Student: What is the starting design, and how does it sit?

Tutor: It is a nanobody modelled against a DUF2384 domain-containing protein from Colwellia. All structures and binding effects here are computed, not measured.

Student: These are the sequences, each numbered sequentially from its first residue.

Target: MKNDTERLAAITKAAQAFFVNDNKAAKRWLNHPVRGLDNKRPIDMINTDENASIVLNLIGCLDHGMFV

Starting nanobody: QVQLQESGGGLVQPGGSLRLSCAASGFTDDILAMGWFRQAPGKEREFVAASLWSGGRTNYADSVKGRFTISTDNAKNTVYLQMNSLNSGDTAVYYCAAATLGGTSIRLPSEYDYWGQGTQVTVSS

Predicted complex (target, then binder):
Amino acid sequence: MKNDTERLAAITKAAQAFFVNDNKAAKRWLNHPVRGLDNKRPIDMINTDENASIVLNLIGCLDHGMFV
Amino acid sequence: QVQLQESGGGLVQPGGSLRLSCAASGFTDDILAMGWFRQAPGKEREFVAASLWSGGRTNYADSVKGRFTISTDNAKNTVYLQMNSLNSGDTAVYYCAAATLGGTSIRLPSEYDYWGQGTQVTVSS
């Protein structure tokens, strides 16, 4: 991931997959403070590769913890 | 800020069916998932089933898999639990619960921020 646009695209794609292509639910999640991100919105964590990786890892944890 | 109200409990014969409803009101925008838990006398509250509020993903306890179906109706802000092939082991108070967008595990009661008051299900011969 090399810029904010690419990081946003990656996070958006991951959220859409988690919500089974429900774009409305994914958008709501991306724009809402999340406890697992220290109450930051995922959309506000696209400014560095490190922050974007934290969001992507959280989505992986949600996928694993919600449905394993 | 979310209020949950269960309904549909009652007395049912073994092998029978029952459908529980849980109506959500208040600020429901934060809800990630809805779950059903149950507690029999002298036992700890146990996970029964959960679904993403948006639908499409569900999780069931092994003891109810194939007999119970969770579903949602977002237009009515309601989650349902269809219970088929009931047996005496299903006798319990059933609780509806809501997990917010911050949760990471829908099987754990500690991940649910809002709870209903419960509805009694009794399976007797």
């Amino acid at each position: 991931m090399k810029n904010d646009t690419e990081r946003l695209a990656a996070i958006t794609k991951a959220a859409q997959a988690f919500f089974v292509n429900d774009n409305k639910a994914a958008k709501r999640w991306l724009n809402h403070p999340v406890r697992g991100l220290d109450n930051k919105r995922p959309i506000d964590m696209i400014n560095t590769d490190e922050n974007a990786s934290i969001v992507l890892n959280l989505i992986g944890c949600l996928d694993h913890g919600m449905f394993v | 800020q979310v209020q949950l109200q269960e309904s549909g409990g009652g007395l049912v014969q073994p092998g029978g069916s029952l459908r529980l409803s849980c109506a959500a009101s208040g600020f429901t925008d934060d809800i990630l998932a809805m779950g059903w838990f149950r507690q029999a006398p002298g036992k700890e509250r146990e996970f029964v089933a959960a679904s993403l509020w948006s639908g499409g993903r569900t999780n069931y306890a092994d003891s109810v898999k194939g007999r119970f179906t969770i579903s949602t109706d977002n237009a009515k802000n309601t989650v349902y639990l269809q219970m088929n092939s009931l047996n005496s082991g299903d006798t319990a108070v059933y609780y509806c619960a809501a997990a917010t967008l911050g949760g990471t595990s829908i099987r754990l009661p500690s991940e649910y921020d809002y709870w209903g008051q419960g509805t009694q299900v009794t399976v007797s011969s």

Which residues meet?

Tutor: The binder's L32, L52 and I106 lie against a hydrophobic patch formed by the target's F18, F19, M66 and F67. Its R57 forms a salt bridge with target D63, hydrogen-bonds to the F18 backbone and rests against F18, V20 and F67. Binder L101 meets target W29 and H32, while binder D113 pairs with target R35.

Student: The first round changes R to L at position 57, in CDR2. What happens?

Tutor: A large predicted loss, with no reliable pose. Leucine is hydrophobic but can supply neither arginine's salt bridge nor its side-chain hydrogen bond, which probably explains the result.

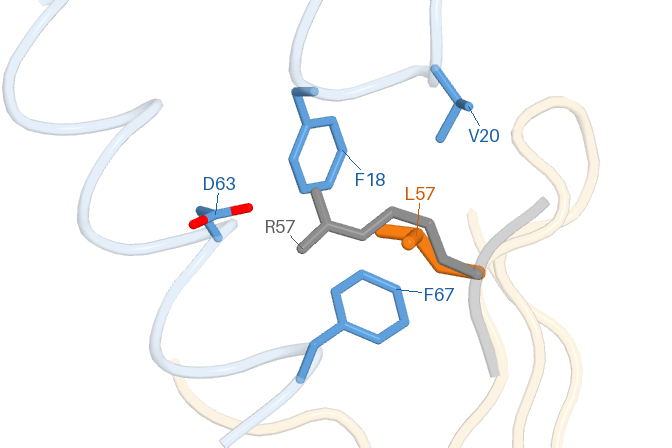
R to L at position 57, overlaid on the earlier pose near target F18, V20, D63 and F67, with the old side chain gray, the new orange and target residues blue. These views use one predicted model apiece and draw its polar contacts as dashes; some don't hold up in repeat predictions, and the text doesn't count them.

Student: What about L to F at position 52, in CDR2, with L to T at 101 and R to N at 107, in CDR3?

Tutor: Together they are predicted to destabilize the complex greatly. L52 lay against target F18, F19 and F67, L101 against W29 and H32, and R107 only grazed V68. The variant's placement is uncertain, and no single substitution can be blamed.

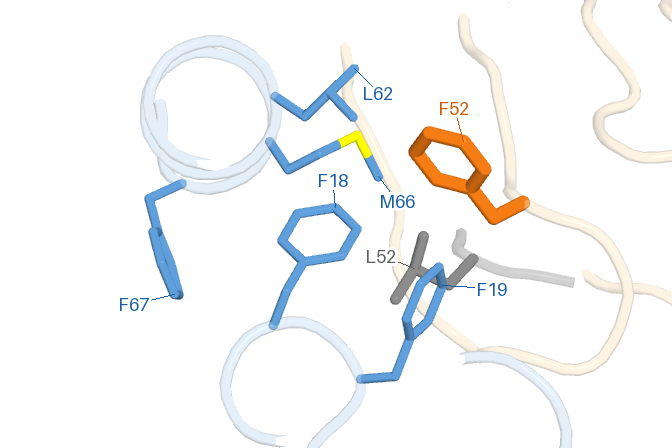
L to F at position 52, with target F18, F19, L62, M66 and F67.

Student: And D to N at position 30, in CDR1?

Tutor: The prediction is essentially unchanged. Asparagine keeps the packing and hydrogen bond with target H32, so that contact seems not to need a charge. Binder D29 loses a backbone hydrogen bond to target R28 at no evident cost.

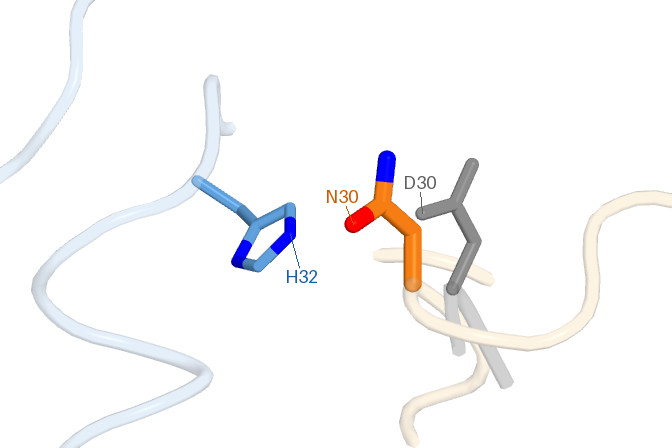
D to N at position 30, beside target H32.

Student: How does R to F at position 57 fare?

Tutor: It is expected to hurt badly, and no dependable pose emerges. A ring might suit the target's F18 and F67, but it cannot replace the polar bonds to D63 and the F18 backbone.

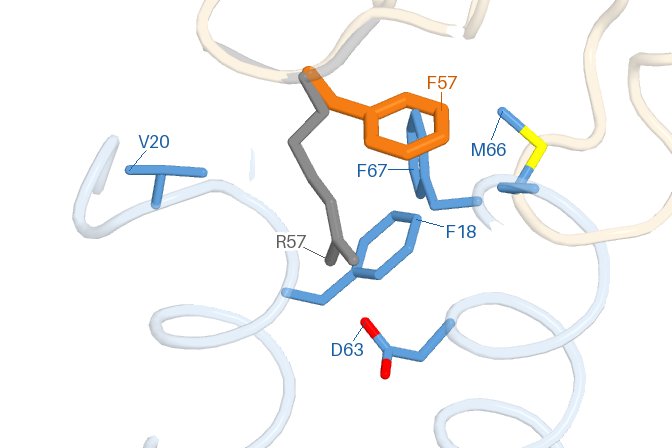
R to F at position 57, overlaid on the earlier pose near target F18, V20, D63, M66 and F67.

Student: What does A to Y at position 33, in CDR1, do?

Tutor: It brings no clear predicted gain or loss. Alanine only brushed target M66, and tyrosine finds no consistent partner, so the added bulk seems to go unused.

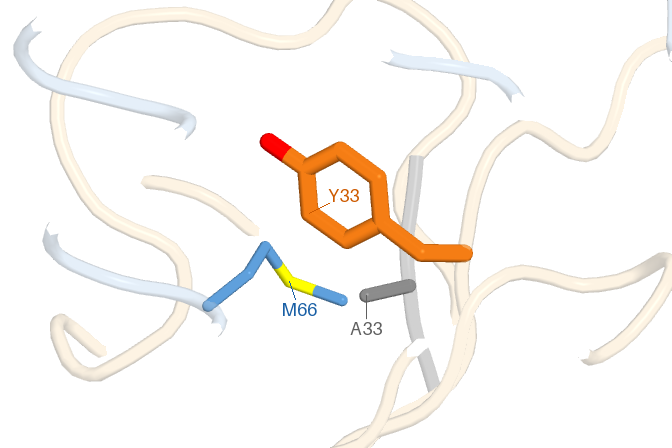
A to Y at position 33, near target M66.

Student: And G to D at position 103, in CDR3?

Tutor: This is predicted to be neutral. Glycine lightly touched target R35 and L62. Aspartate only skims L62 and forms no salt bridge with R35.

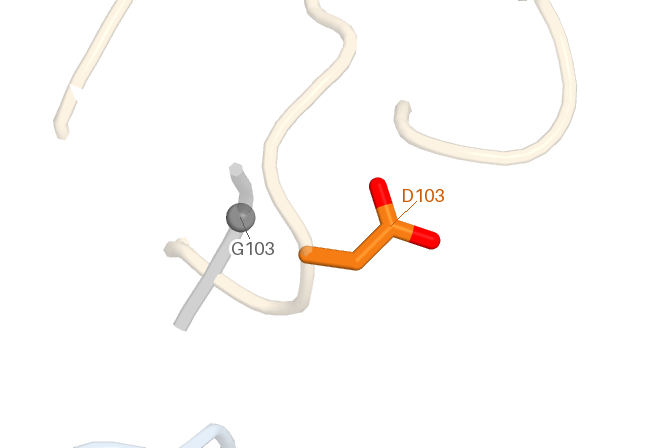
G to D at position 103, with the old binder overlaid on the new pose and no target residue close enough to draw.

Student: What comes of L to N at position 52?

Tutor: Predicted binding stays about level. Asparagine keeps target F67 but lets go of F18 and F19. Meanwhile, binder S54 picks up F19, and binder D30 trades target H32 for a salt bridge with R28. Those shifts may compensate.

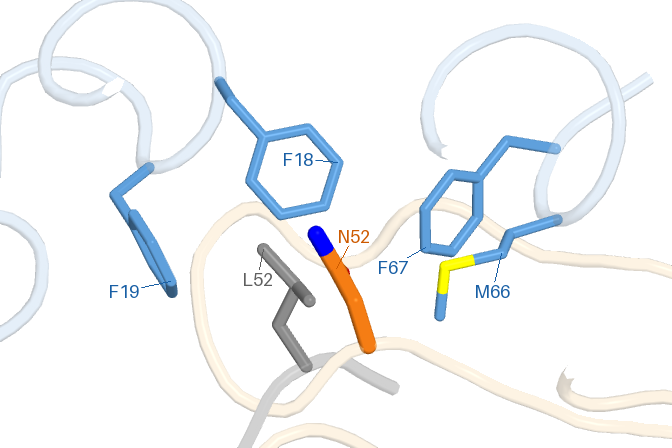
L to N at position 52, with target F18, F19, M66 and F67.

Student: Suppose we change R to H at position 57?

Tutor: That is a predicted loss, though a milder one than with leucine or phenylalanine, and the pose is unreliable. Histidine can donate a hydrogen bond, but it is shorter and mostly uncharged, so it probably pairs poorly with target D63.

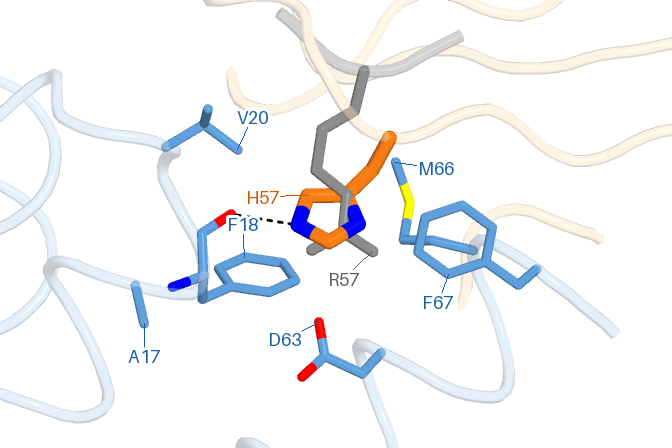
R to H at position 57, with target A17, F18, V20, D63, M66 and F67.

Student: How about T to D at position 100, L to N at 101 and S to D at 105, all in CDR3?

Tutor: The set is expected neither to help nor to hurt. Position 100 loses its faint touch on target R35, and N101 leaves W29 and H32 for V34. D105 only grazes target G65 and M66. A new salt bridge from binder D30 to target R28 may offset the lost packing.

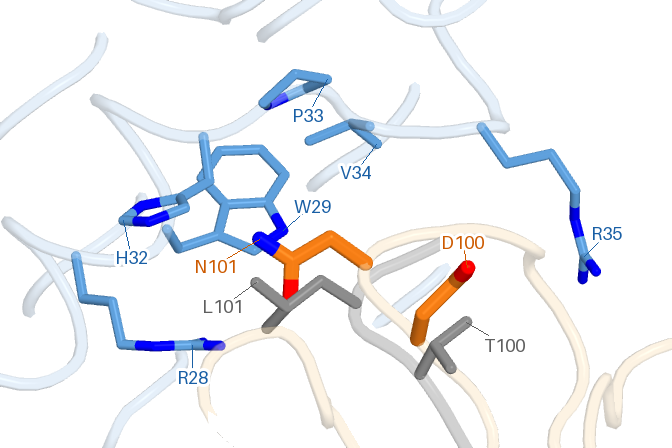
L to N at position 101 and T to D at 100, with target R28, W29, H32, P33, V34 and R35.

Student: And S to R at position 54, in CDR2, with L to I at 101 and R to H at 107?

Tutor: They are predicted to destabilize the complex, leaving its pose in doubt. S54 sat lightly by target F19, D22 and A25, where arginine might be crowded. Branched isoleucine might also fit W29 and H32 differently, but the three effects cannot be separated.

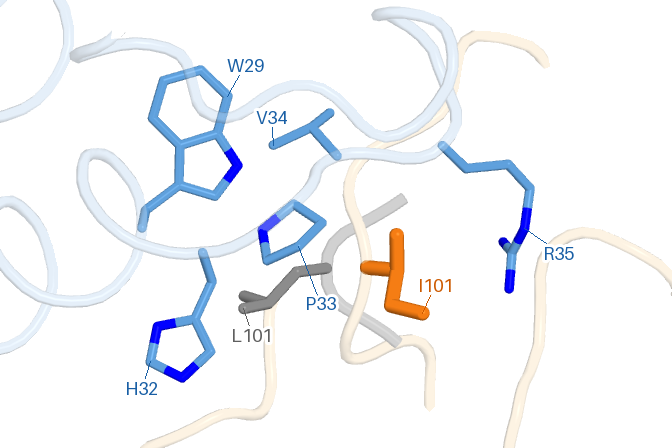
L to I at position 101, with target W29, H32, P33, V34 and R35.

Student: What about R to Y at position 57?

Tutor: The predicted loss is large, with no trustworthy pose. Tyrosine has a hydroxyl but no positive charge for target D63. Arginine's combination of reach, charge and hydrogen bonding seems to be what suits this site. The starting design is still the baseline.

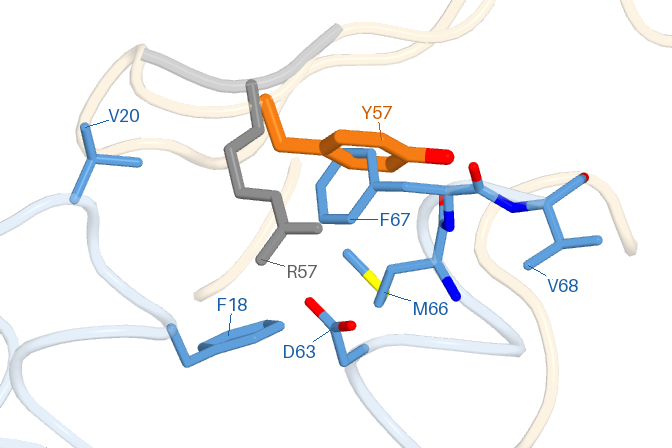
R to Y at position 57, overlaid on the earlier pose near target F18, V20, D63, M66, F67 and V68.

Student: What follows from G to R at position 102, in CDR3?

Tutor: A predicted gain, making this the new baseline. Glycine only skimmed the target's V34, R35 and G36 loop. Arginine lies against R35, and their backbones form a hydrogen bond. Binder T104 also settles against R35, and D29 and L101 against target R28. This closer fit apparently outweighs having two positive charges near each other.

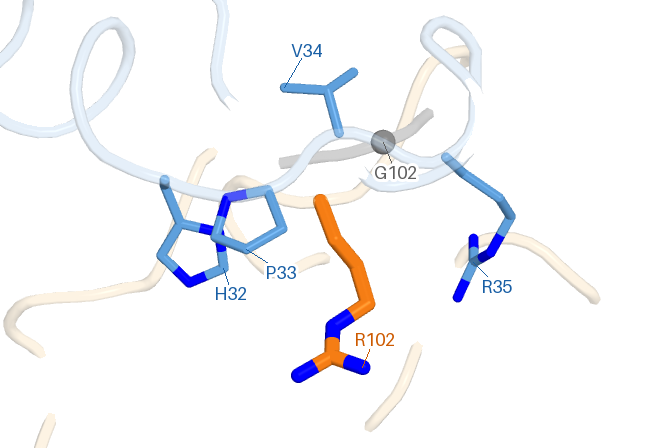
G to R at position 102, with target H32, P33, V34 and R35.

Student: And D to E at position 29, in CDR1, with N to L at 59, in CDR2, and L to F at 101?

Tutor: This combination is predicted to stabilize the complex greatly, and all three are carried forward. F101 keeps leucine's contacts with target R28, W29 and H32 and adds F19, plausibly because a broad ring suits those aromatic neighbours. L59 packs against target G65 and M66, whereas asparagine in the baseline only brushed G65. E29 gives up the contact with R28. The added hydrophobic packing is a likely cause, but no substitution is isolated.

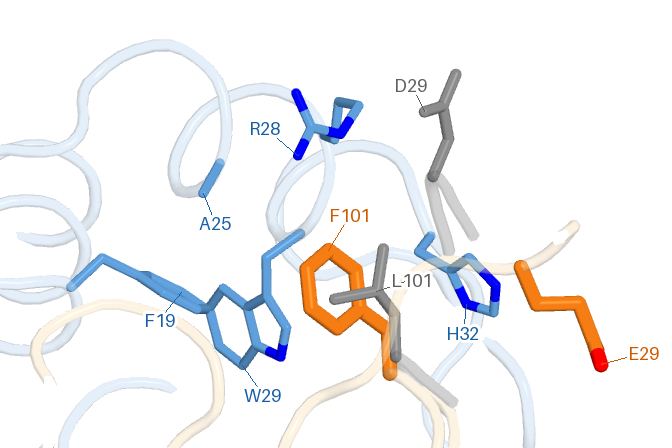
L to F at position 101 and D to E at 29, with target F19, A25, R28, W29 and H32.

Student: What of L to E at position 59, R to G at 102 and T to V at 104?

Tutor: They are expected to hurt severely, and the pose becomes uncertain. Glutamate puts a charge where leucine met target G65 and M66. Glycine may loosen the backbone pairing with R35, and valine removes a hydroxyl beside target R35, G36 and L58. Any of these could contribute.

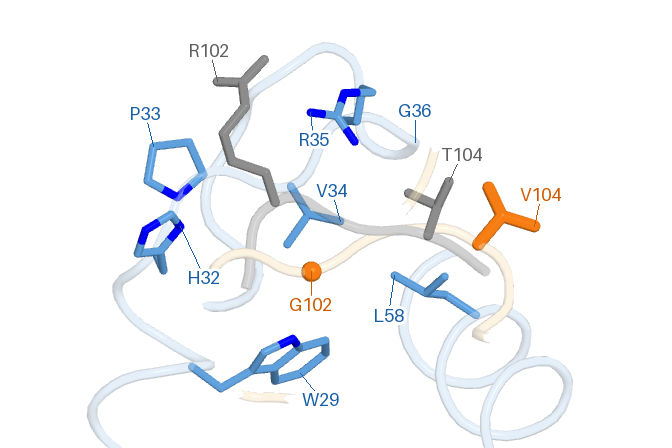
R to G at position 102 and T to V at 104, overlaid on the earlier pose near target W29, H32, P33, V34, R35, G36 and L58.

Student: How does S to Y at position 105 turn out?

Tutor: It is a predicted loss. Serine just reached target L62, and tyrosine makes no lasting contact. Elsewhere, binder T58 loses its backbone hydrogen bond with target F67, and R57 slips off V20. The ring may disturb the fit indirectly.

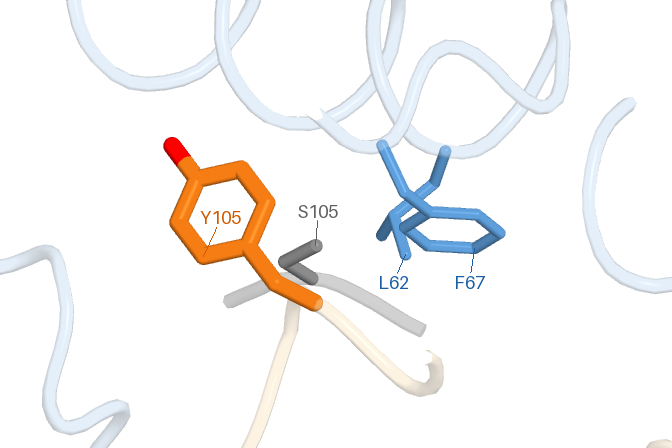
S to Y at position 105, with target L62 and F67.

Student: And G to S at position 103?

Tutor: That is expected to help, and it joins the baseline. Serine only brushes target V34, R35 and L62, so its own contacts explain little. Binder Y60 and K65, in the framework, now meet target F67, and R102 replaces T104 against R35. Serine may favor a useful loop shape, although aspartate here made no difference in an earlier baseline.

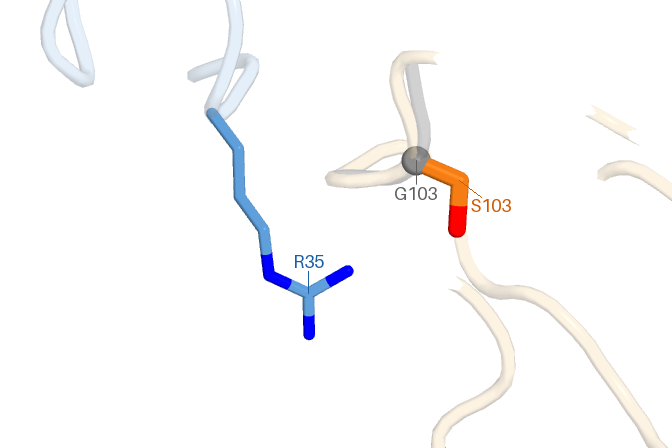
G to S at position 103, near target R35.

Student: What does R to M at position 102 do?

Tutor: It is predicted to destabilize the complex sharply, with no reliable pose. Methionine removes the like-charge pairing with target R35 and could in principle keep the backbone bond. Arginine's side chain therefore seems to matter, though the contacts do not settle why.

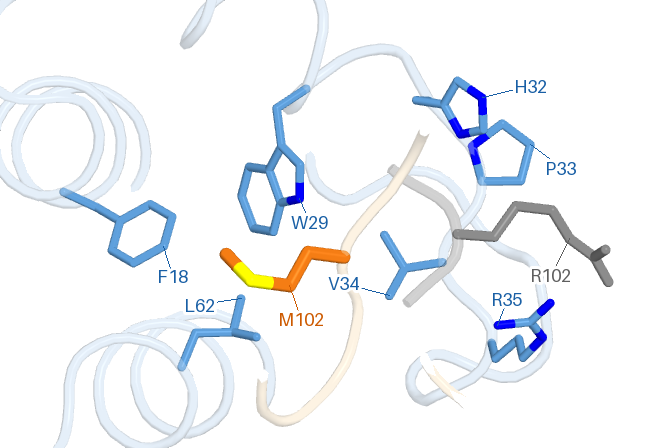
R to M at position 102, overlaid on the earlier pose near target F18, W29, H32, P33, V34, R35 and L62.

Student: What about G to V at position 55, in CDR2?

Tutor: It is expected to hurt. Valine packs against target F19 and V20, where glycine only grazed V20, and new hydrogen bonds appear in CDR3. However, binder L32 leaves target F19, L52 leaves M66, and R57 loses a hydrogen bond to the A17 backbone. The added bulk may displace more useful contacts.

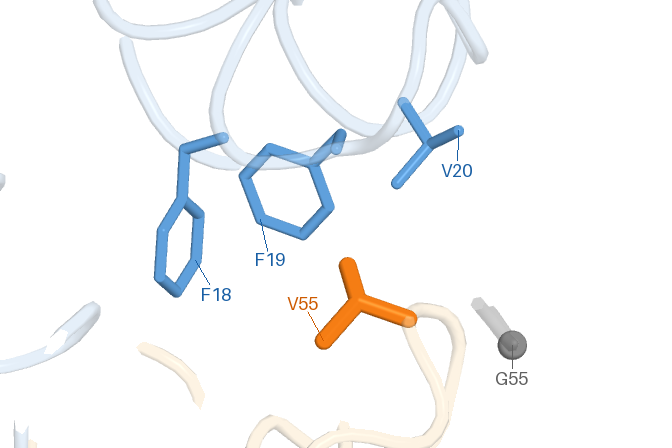
G to V at position 55, with target F18, F19 and V20.

Student: And G to S at position 56, R to T at 57 and L to F at 59?

Tutor: A large predicted loss. S56 has no stable contact, and F59 shifts away from target M66 toward D63 and H64. T57 only grazes D63, giving up arginine's salt bridge, hydrogen bonds and packing. Binder T58 and Y60 also lose target F67. The single substitutions at 57 make the missing arginine the main suspect, though its neighbours may contribute.

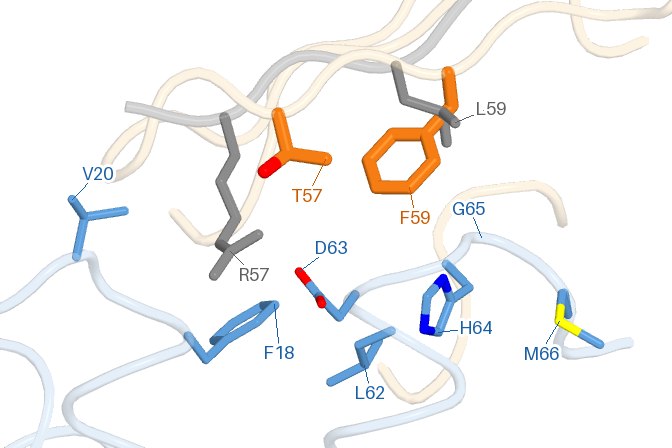
R to T at position 57 and L to F at 59, with target F18, V20, L62, D63, H64, G65 and M66.

Student: Which design is best overall?

Tutor: The one carrying E29, L59, F101, R102 and S103. It has a confidently modelled interface and a large predicted gain over the start.

Final nanobody: QVQLQESGGGLVQPGGSLRLSCAASGFTEDILAMGWFRQAPGKEREFVAASLWSGGRTLYADSVKGRFTISTDNAKNTVYLQMNSLNSGDTAVYYCAAATFRSTSIRLPSEYDYWGQGTQVTVSS

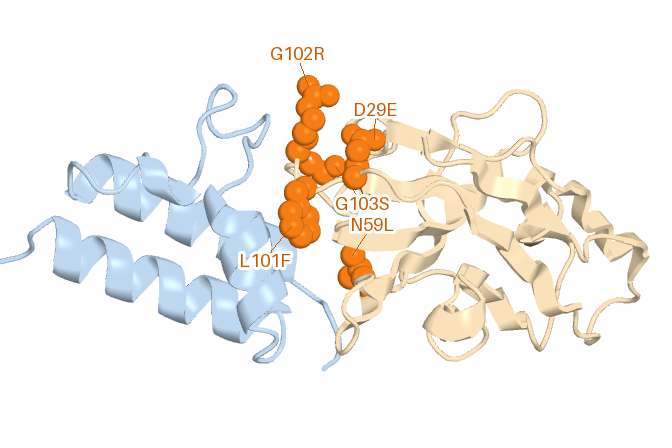
The whole final complex, with the target pale blue, the binder pale orange and side chains that differ from the start as orange spheres.

Student: So what does this target want from a binder?

Tutor: The predictions most clearly favor arginine at binder position 57, pairing with target D63 and bonding to the A17 and F18 backbone. They also favor arginine at 102, lying along target R35, which binder E111 and D113 engage through salt bridges.

Around these, they favor hydrophobic packing: phenylalanine at 101 against target F19, R28, W29 and H32, and leucine at 59 against G65 and M66, although the two arrived together with E29. Binder L32, L52 and I106 cover more of the hydrophobic patch, with 52 also tolerating asparagine. Serine is favored at 103.

The predictions argue against replacing either arginine or adding bulk at 55 or 105, where small residues seem to let the neighbouring contacts hold.